A phenylalanine carried on a loop is the most distinctive residue of this site on a YdhG-like domain-containing protein from Oceanospirillaceae. Glutamates precede it in the loop, and the neighbouring helices add more hydrophobic surface. The binder was an antibody Fv, numbered here sequentially along each chain.

Target: MSDSWKPVTYVQLINLMSHNESQLEESFRPFWNAIRLPAAELWQQHPWGNEGCGFWVLATAGRHCIYYNDLTEGFSVGQFERWGHIINYQKSKAGLQHAIDSLLQQEPLTESA

Starting Fv: VH: QVQLVQSGAEVKKPGASVKVSCKASGYNLTLRVLHWVRQAPGQGLEWMGYIIPKFGFTNYHQNFKDRVTMTRDTSISTAYMELSRLRSDDTAVYYCARHILRLGRIVGFDPWGQGTTVTVSS VL: DIVMSQSPSSLSASVGDRVTITCKSSQSLYDSADGLNKLAWYQQKPGKSPKLLIYWADNLQSGVPDRFSGSGSGTDFTLTISSLQPEDFATYYCQQVRSSFTFGQGTKLEIK

Here is the predicted structure of the unmutated complex.
């Protein structure tokens, strides 16, 4: 397809991140800094993920991740069992703060205590 | 109905430690941030810090960060606050309180536990 | 820390009076990201834990009588009780929830 979907560039992502991080509630910045990946990772997703397609994953906590959904232009919480594969992604137009708040409210996945 | 039920009153000597428990019922402890607040006799409310029980992540107020430890055991829906190297001016009522949100935005604390009186005297 | 200052520290009033308590913050509590003033008001009766009354400066918590109201923005906030009732005898605290969750020193309301 000549117009196949592609994720935002890393430069575009950095600009989105800088803006959204400036909007975070001050008291939760330490938490964000603790879960944030050292560098965002592009996790490939079929059917889109053949050649660099996928979603930028920004942070992980337990079996959840925070990623940017380029299709809906928003930050979302996803689930994973295997590093590099989002198994339960959602549409989102929300900012980063909303994704963090959503992460804090997610039910634990089925995992032993 | 949502409740936070705290452990009973404690009497301690200077230099000791105290560990206060806070048992949550009527909601899943892992779904909300939990705060600890204290109130010395005849004084106002002083925020000590929070724990994110899901992850065990803590953020302590600077005044307490060298002496306070907040933990939880999600299997019994219980959070803990331990304050070490107690002084007489740590005599206070200690509360746990649930962080609440509306439309994904911080509102305040509701409910509060009933409070735990800690008396530090020689 | 954002310093929260309440006025007055105490007051006496009669049943039926209109009562006004003010709260000032050392920094703006207006968060441009969501358009909210991050201020809460609590009531605490002797021997009891605090009870949330007002959030986001002017929103009434569920189950709180409508004689309670809040107003203000930025750094200046007011709690009003339009017609004081005997059960309103308590200490009132403002709290900023923008960072570090600091409280005002309290206002003790006594009934004459």
């Amino acid at each position: 397809m000549s117009d196949s979907w592609k994720p935002v560039t890393y430069v575009q992502l950095i600009n989105l991140m800088s803006h959204n991080e400036s909007q975070l509630e001050e008291s939760f910045r330490p938490f964000w800094n603790a879960i944030r990946l050292p560098a965002a990772e592009l996790w490939q997703q079929h059917p889109w993920g053949n050649e660099g397609c996928g979603f930028w994953v920004l942070a992980t906590a337990g079996r959840h991740c925070i990623y940017y959904n380029d299709l809906t232009e928003g930050f979302s919480v996803g689930q994973f069992e295997r590093w590099g594969h989002i198994i339960n992604y959602q549409k989102s137009k929300a900012g980063l703060q909303h994704a963090i708040d959503s992460l804090l409210q997610q039910e634990p996945l089925t995992e032993s205590a | 109905q949502v409740q936070l039920v705290q452990s009973g009153a404690e009497v301690k000597k200077p230099g000791a430690s105290v560990k206060v428990s806070c048992k949550a019922s009527g909601y899943n402890l892992t779904l909300r941030v939990l705060h600890w607040v204290r109130q010395a006799p005849g004084q106002g409310l002083e925020w000590m810090g929070y724990i994110i029980p899901k992850f065990g992540f803590t953020n302590y107020h600077q005044n307490f960060k060298d002496r306070v430890t907040m933990t939880r055991d999600t299997s019994i829906s219980t959070a803990y606050m331990e304050l070490s190297r107690l002084r007489s001016d740590d005599t206070a009522v200690y509360y746990c309180a649930r962080h609440i949100l509306r439309l994904g935005r911080i509102v305040g604390f509701d409910p509060w536990g009933q409070g735990t009186t800690v008396t530090v005297s020689s | 820390d954002i310093v929260m200052s309440q006025s007055p520290s105490s007051l006496s009033a009669s049943v039926g009076d209109r009562v006004t308590i003010t709260c000032k913050s050392s920094q703006s509590l207006y968060d441009s990201a969501d358009g909210l003033n991050k201020l809460a008001w609590y009531q605490q009766k002797p021997g009891k834990s605090p009870k949330l009354l007002i959030y986001w400066a002017d929103n009434l918590q569920s189950g709180v009588p409508d004689r309670f109201s809040g107003s203000g923005s930025g750094t200046d906030f007011t709690l009003t009780i339009s017609s004081l009732q005997p059960e309103d005898f308590a200490t009132y605290y403002c709290q900023q929830v923008r960072s570090s969750f600091t409280f005002g020193q309290g206002t003790k309301l006594e009934i004459k």

At the start, heavy Val33, Tyr50 and His99 surrounded that phenylalanine, target Phe28. CDR-H2 lay over the helices, while the light chain met the target from Gln23 to Ser27. All structures and binding effects described here, however plausible, were computed rather than measured. Each design was built on, and compared with, the best one so far, called the template.

## Design 1: heavy F57I

Heavy F57I, in CDR-H2, scored far below the starting Fv. The phenylalanine had rested against target Pro30, Phe31 and Ala34, and with isoleucine the complex could not be modelled reliably. Hydrophobicity alone was apparently not enough against this helix.

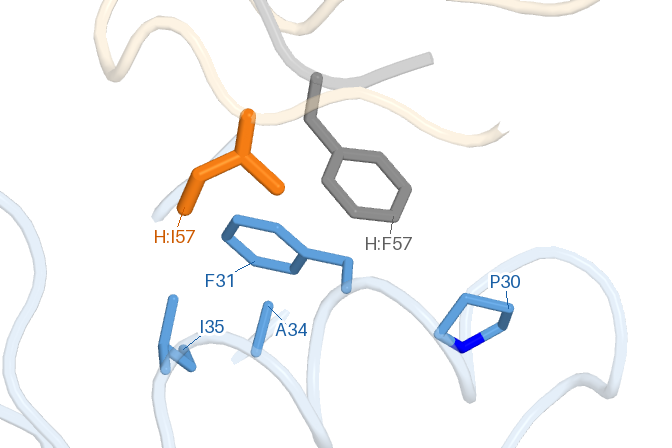
Heavy F57I, with the old side chain in gray, the new one in orange, and target Pro30, Phe31, Ala34 and Ile35 in blue. The close-ups each come from a single predicted structure, whose polar contacts are dashed; the text goes by what most predictions agree on, which may be fewer bonds.

## Design 2: heavy R32G

Predicted affinity increased with heavy R32G, in CDR-H1, and this design became the template. Arginine had only grazed target Gln105, whereas glycine formed a main-chain hydrogen bond with the backbone of target Leu104. Losing the side chain probably let the backbones approach. Heavy Arg105 and Ile106 also engaged target Glu25, although heavy Asn59 lost its hydrogen bond to target Ser27.

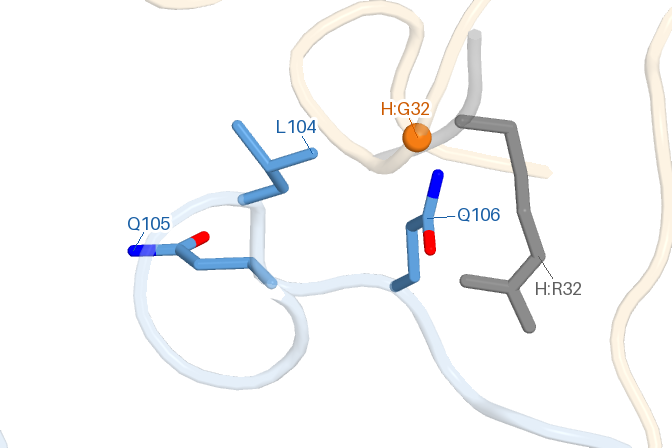
Heavy R32G beside target Leu104, Gln105 and Gln106.

## Design 3: heavy N59D

Heavy N59D, in CDR-H2, underperformed the template in silico. Both side chains lay against target Pro30, so the contacts did not explain the loss. A negative charge may have been unwelcome near the target's acidic loop.

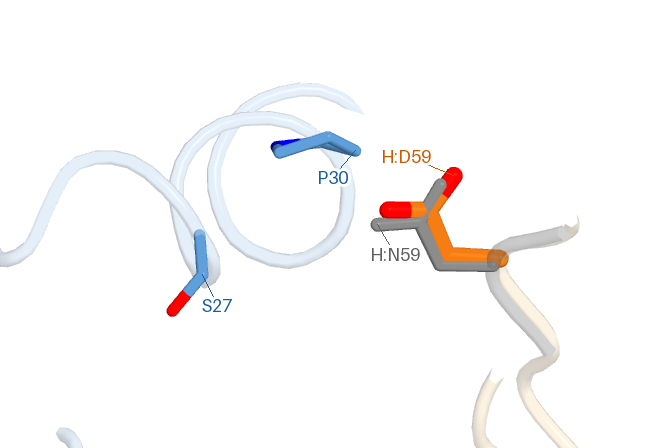
Heavy N59D with target Ser27 and Pro30.

## Design 4: heavy L31R

The predicted effect of heavy L31R, in CDR-H1, was positive, and the substitution was carried forward. Arginine leaned on target Gln105 as leucine had, and heavy Arg105 lost its salt bridge to target Glu25, so the contacts offered no clear reason. Positive charge may have suited the target's acidic C-terminal stretch.

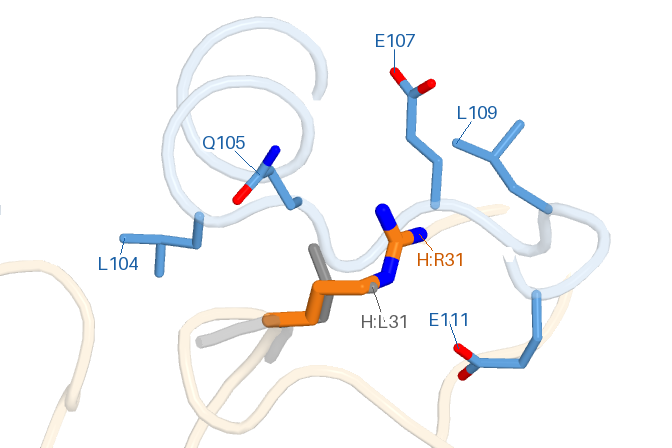
Heavy L31R near target Gln105, Glu107 and Glu111.

## Design 5: heavy F55G

Heavy F55G, in CDR-H2, was predicted to destabilize the complex severely. The ring had covered a hydrophobic patch of target Phe31, Ala61, Leu103 and Leu104, and without it no dependable binding mode emerged. Glycine presumably left that patch unfilled.

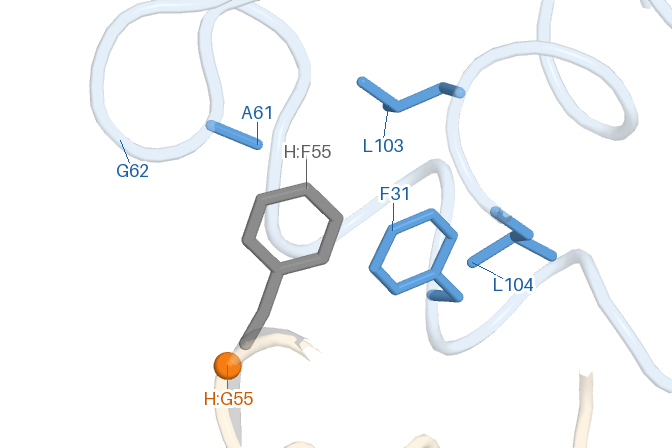
Heavy F55G among target Phe31, Ala61, Leu103 and Leu104.

## Design 6: heavy G104A

Heavy G104A, in CDR-H3, scored about level with the template, which was retained. Glycine had skimmed target Glu25, Gln97 and Asp101. Alanine settled against target His98, and heavy Leu101 reached target Asp101, but these additions brought no clear predicted benefit.

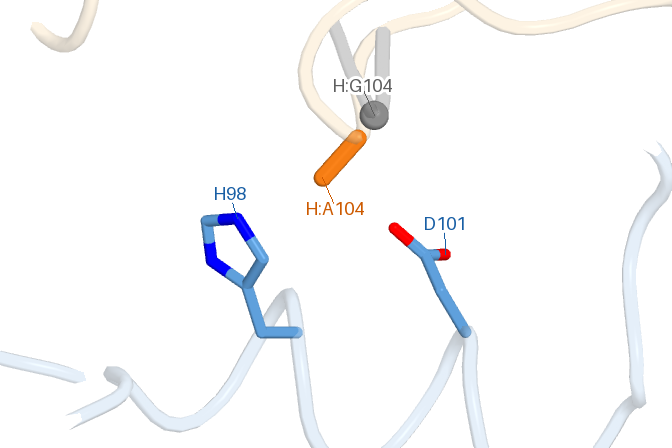
Heavy G104A next to target His98 and Asp101.

## Design 7: light D34L

With light D34L, in CDR-L1, predicted affinity was essentially unchanged, and the template stood. Aspartate had sat near the similarly charged target Glu25, while leucine found no lasting partner. Light Arg98 gained a salt bridge to target Glu26, and light Ala33 lost touch with target Gln23. Either the repulsion was mild or the changes may have offset one another.

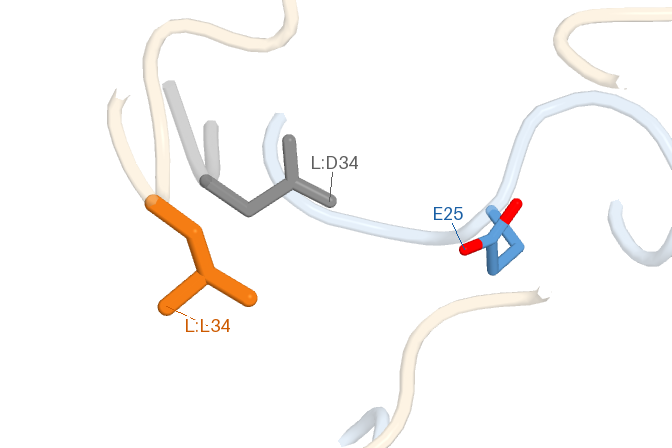
Light D34L and target Glu25.

## Design 8: heavy R31L/L103G

Heavy R31L/L103G greatly underperformed the template in silico. Heavy position 31 still met target Gln105, and position 103, in CDR-H3, had no persistent contact in either form. However, heavy His99 and Leu101 both lost their hold on target Gln106. Glycine may have loosened CDR-H3, but its effect was not separated from that of undoing the favorable L31R.

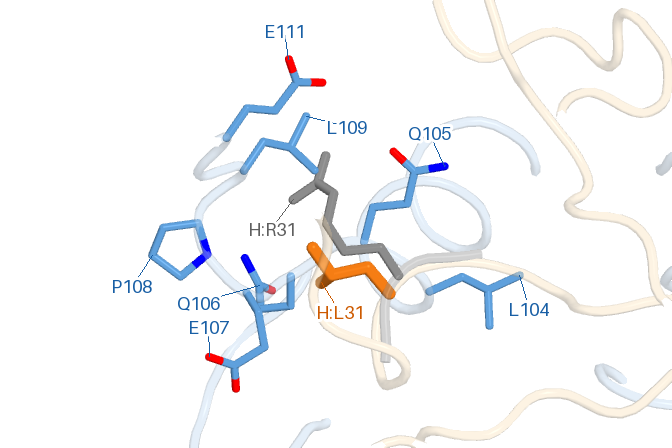
Heavy R31L alongside target Gln105, Gln106 and Glu107.

## Design 9: light R98K

The predicted effect of light R98K, in CDR-L3, was neutral, so it was not kept. Arginine and lysine alike only brushed target Glu26 and Ser27, consistent with a peripheral position that accepted either cation.

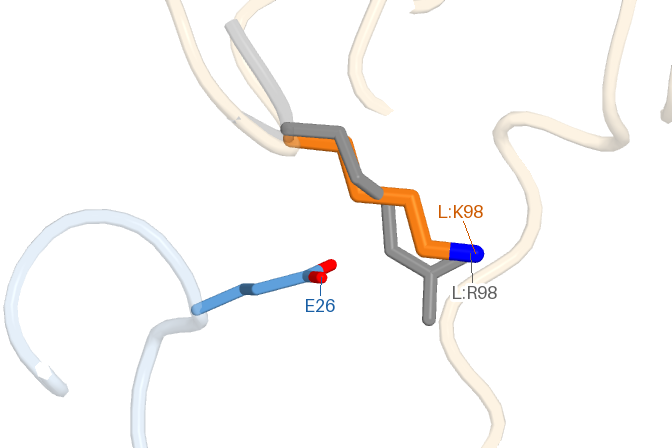
Light R98K near target Glu26.

## Design 10: heavy R105T

Predicted affinity decreased sharply with heavy R105T, in CDR-H3. Arginine had hydrogen-bonded to the backbone of target Gln23 and lain along Glu25. Threonine made only glancing contact with target His98 and Asp101, the Fv shifted, and heavy Lys54 lost its bond to the backbone of target Leu103. A long, positive side chain probably helped hold CDR-H3 against the acidic loop.

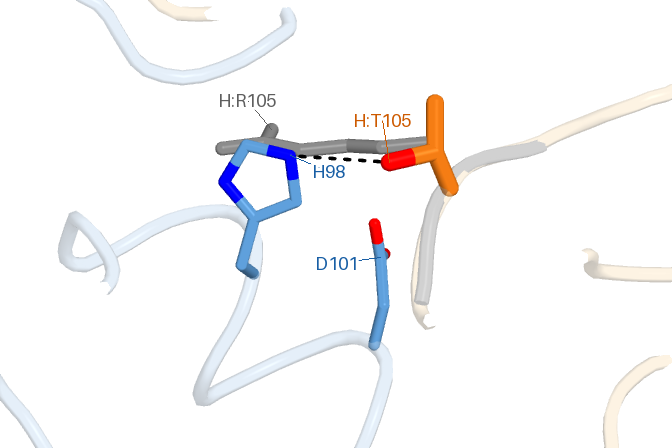
Heavy R105T with target His98 and Asp101, the old binder superimposed on the new pose.

## Design 11: heavy F57R/G104L

Heavy F57R/G104L scored far below the template. The pair removed the ring that had met target Pro30, Phe31 and Ala34, and added bulk where glycine had lightly touched target Glu25, Gln97 and Asp101. No trustworthy model of the complex resulted, and this design alone could not apportion the blame.

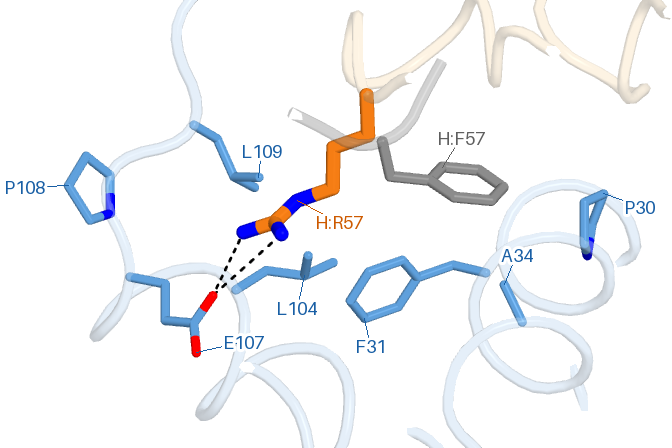
Heavy F57R in the double substitution, with target Pro30, Phe31 and Ala34 among the residues drawn.

## Design 12: heavy F57R

On its own, heavy F57R was predicted to destabilize the complex greatly, again leaving the Fv without a reliable placement. A flexible, charged side chain was probably a poor substitute for a flat ring on target Pro30, Phe31 and Ala34. This substitution was enough to account for the previous loss, and the effect of heavy G104L remained unknown.

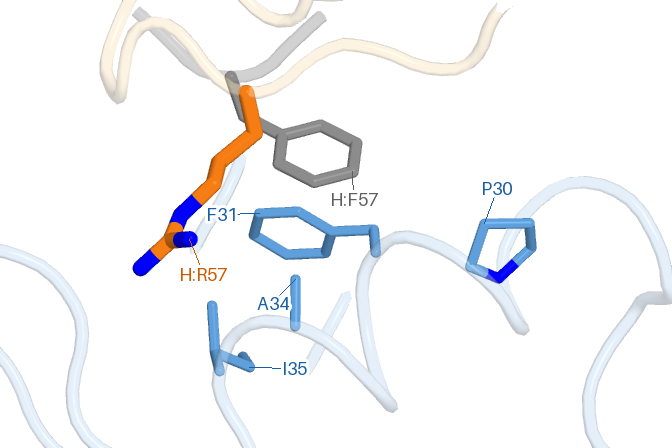
Heavy F57R facing target Pro30, Phe31, Ala34 and Ile35.

## Design 13: heavy G104A/light S100G

Heavy G104A/light S100G outperformed the template in silico and replaced it. Alanine met target His98 and made a backbone hydrogen bond to target Glu107. In CDR-L3, where serine had lacked a stable contact, the glycine backbone bonded to target Ser27. Because G104A alone had been neutral, the gain probably required S100G, either by itself or together with the alanine.

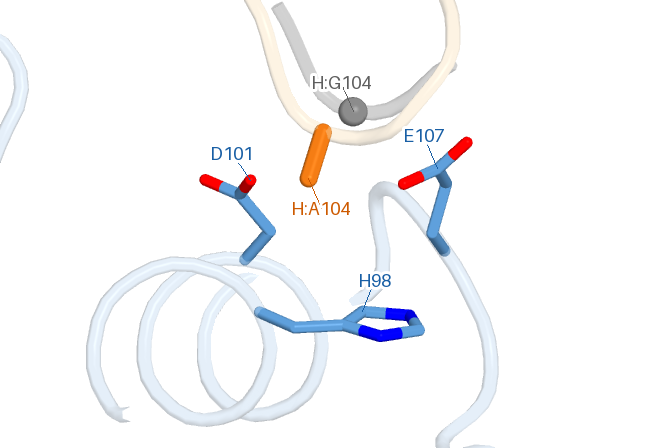
Heavy G104A with target His98, Asp101 and Glu107.

## Design 14: light R98K

On the new template, light R98K left predicted affinity about the same and was not adopted. Arginine had grazed target Glu26, and lysine grazed both Glu26 and Ser27. Elsewhere, heavy His99 nestled against target Gln106 while heavy Arg105 slipped off target Glu25, with no evident net effect.

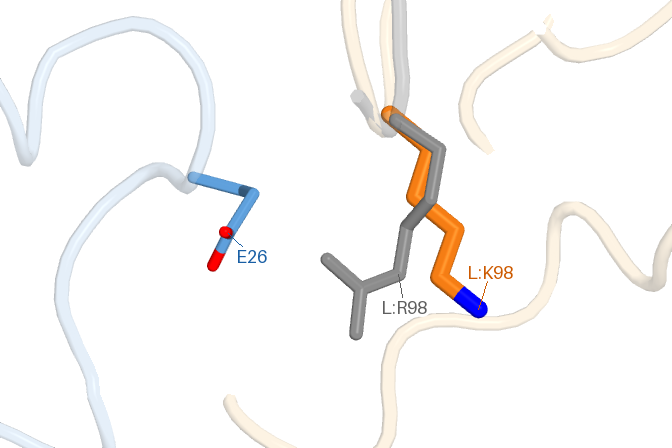
Light R98K beside target Glu26.

## Design 15: heavy G32K/light S99Y

Heavy G32K/light S99Y had a negative predicted effect. Lysine gave up the glycine's backbone bond to target Leu104 and scarcely reached Gln105, while tyrosine, in CDR-L3, rested on target Glu26 as serine had. The resemblance to the original heavy Arg32 made lysine the likelier cause, although neither substitution was tested alone.

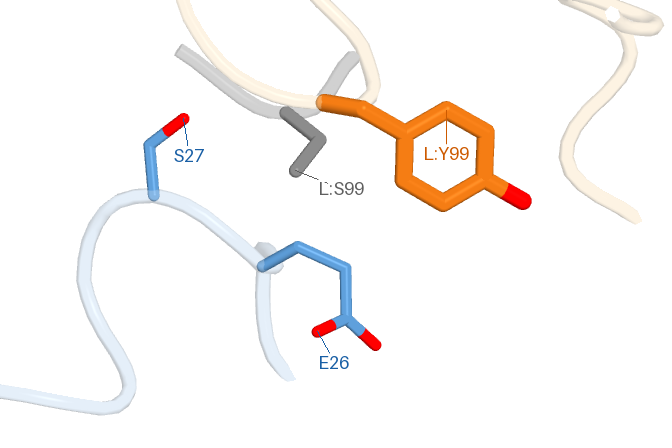
Light S99Y by target Glu26 and Ser27.

## Design 16: heavy L101T

Heavy L101T, in CDR-H3, scored on a par with the template and was not retained. Leucine had contacted target Asp101 and Gln106. Threonine lost Gln106 but stayed against Asp101 and hydrogen-bonded to it, while heavy Asn28 and Ala104 gained bonds to target Glu107 and Gln97, respectively. Polar contacts seemingly compensated for the smaller side chain.

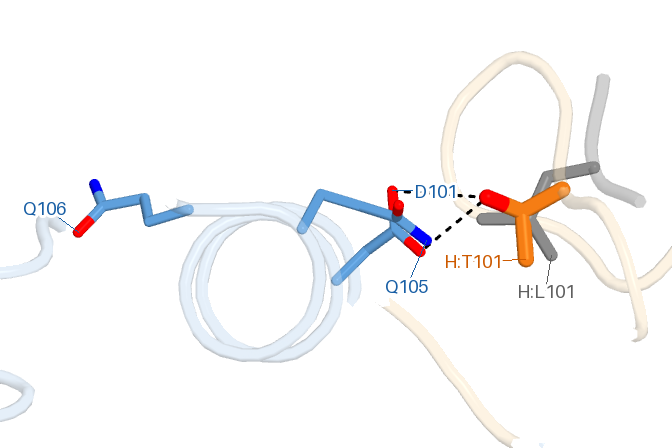
Heavy L101T amid target Asp101, Gln105 and Gln106.

## Design 17: light A33S

Light A33S, in CDR-L1, was predicted neither to stabilize nor to destabilize the complex appreciably, so the template stayed. Both small residues sat against target Gln23, and the hydroxyl added no hydrogen bond. Heavy Arg105 lost its contact with target Glu25, again at no apparent cost.

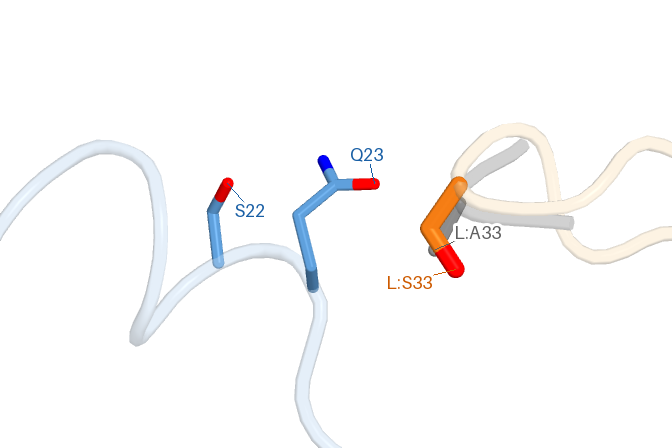
Light A33S next to target Ser22 and Gln23.

## The resulting Fv and its lessons

Design 13 was the best overall and scored far above the start. It carried heavy L31R/R32G/G104A and light S100G.

Final Fv: VH: QVQLVQSGAEVKKPGASVKVSCKASGYNLTRGVLHWVRQAPGQGLEWMGYIIPKFGFTNYHQNFKDRVTMTRDTSISTAYMELSRLRSDDTAVYYCARHILRLARIVGFDPWGQGTTVTVSS VL: DIVMSQSPSSLSASVGDRVTITCKSSQSLYDSADGLNKLAWYQQKPGKSPKLLIYWADNLQSGVPDRFSGSGSGTDFTLTISSLQPEDFATYYCQQVRSGFTFGQGTKLEIK

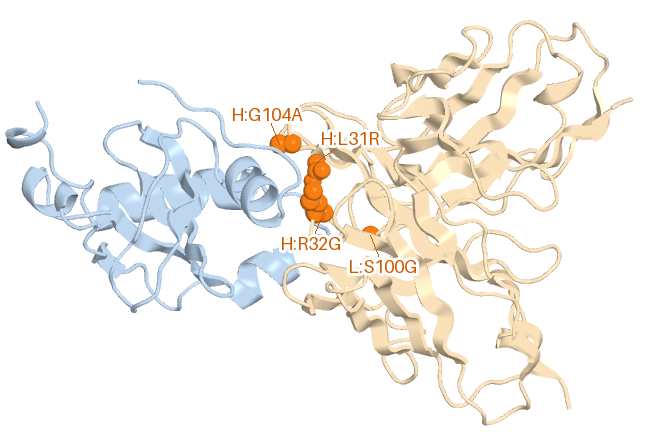
The whole final complex, with the target in pale blue, the binder in pale orange and side chains that differ from the start as orange spheres.

The predictions favored phenylalanine at heavy 55 and 57, covering the hydrophobic surface around target Phe31, and arginine at heavy 105, reaching toward target Gln23 and Glu25. Target Phe28 was enclosed by heavy Val33, Tyr50, His99 and Ile106 and light Phe101, although none of these was varied. The models also preferred arginine at heavy 31 and glycine where the binder's backbone could bond to the target: at heavy 32 and, in company with heavy Ala104, at light 100.

Light 33, 34 and 98 and heavy 101 tolerated the substitutions tried, without predicted gain. The changes to avoid, by these predictions, were removing either CDR-H2 phenylalanine, placing a short, neutral residue at heavy 105, introducing an acid at heavy 59 and putting a long side chain at heavy 32. Glycine at heavy 103 was also suspect, though it was never tested alone.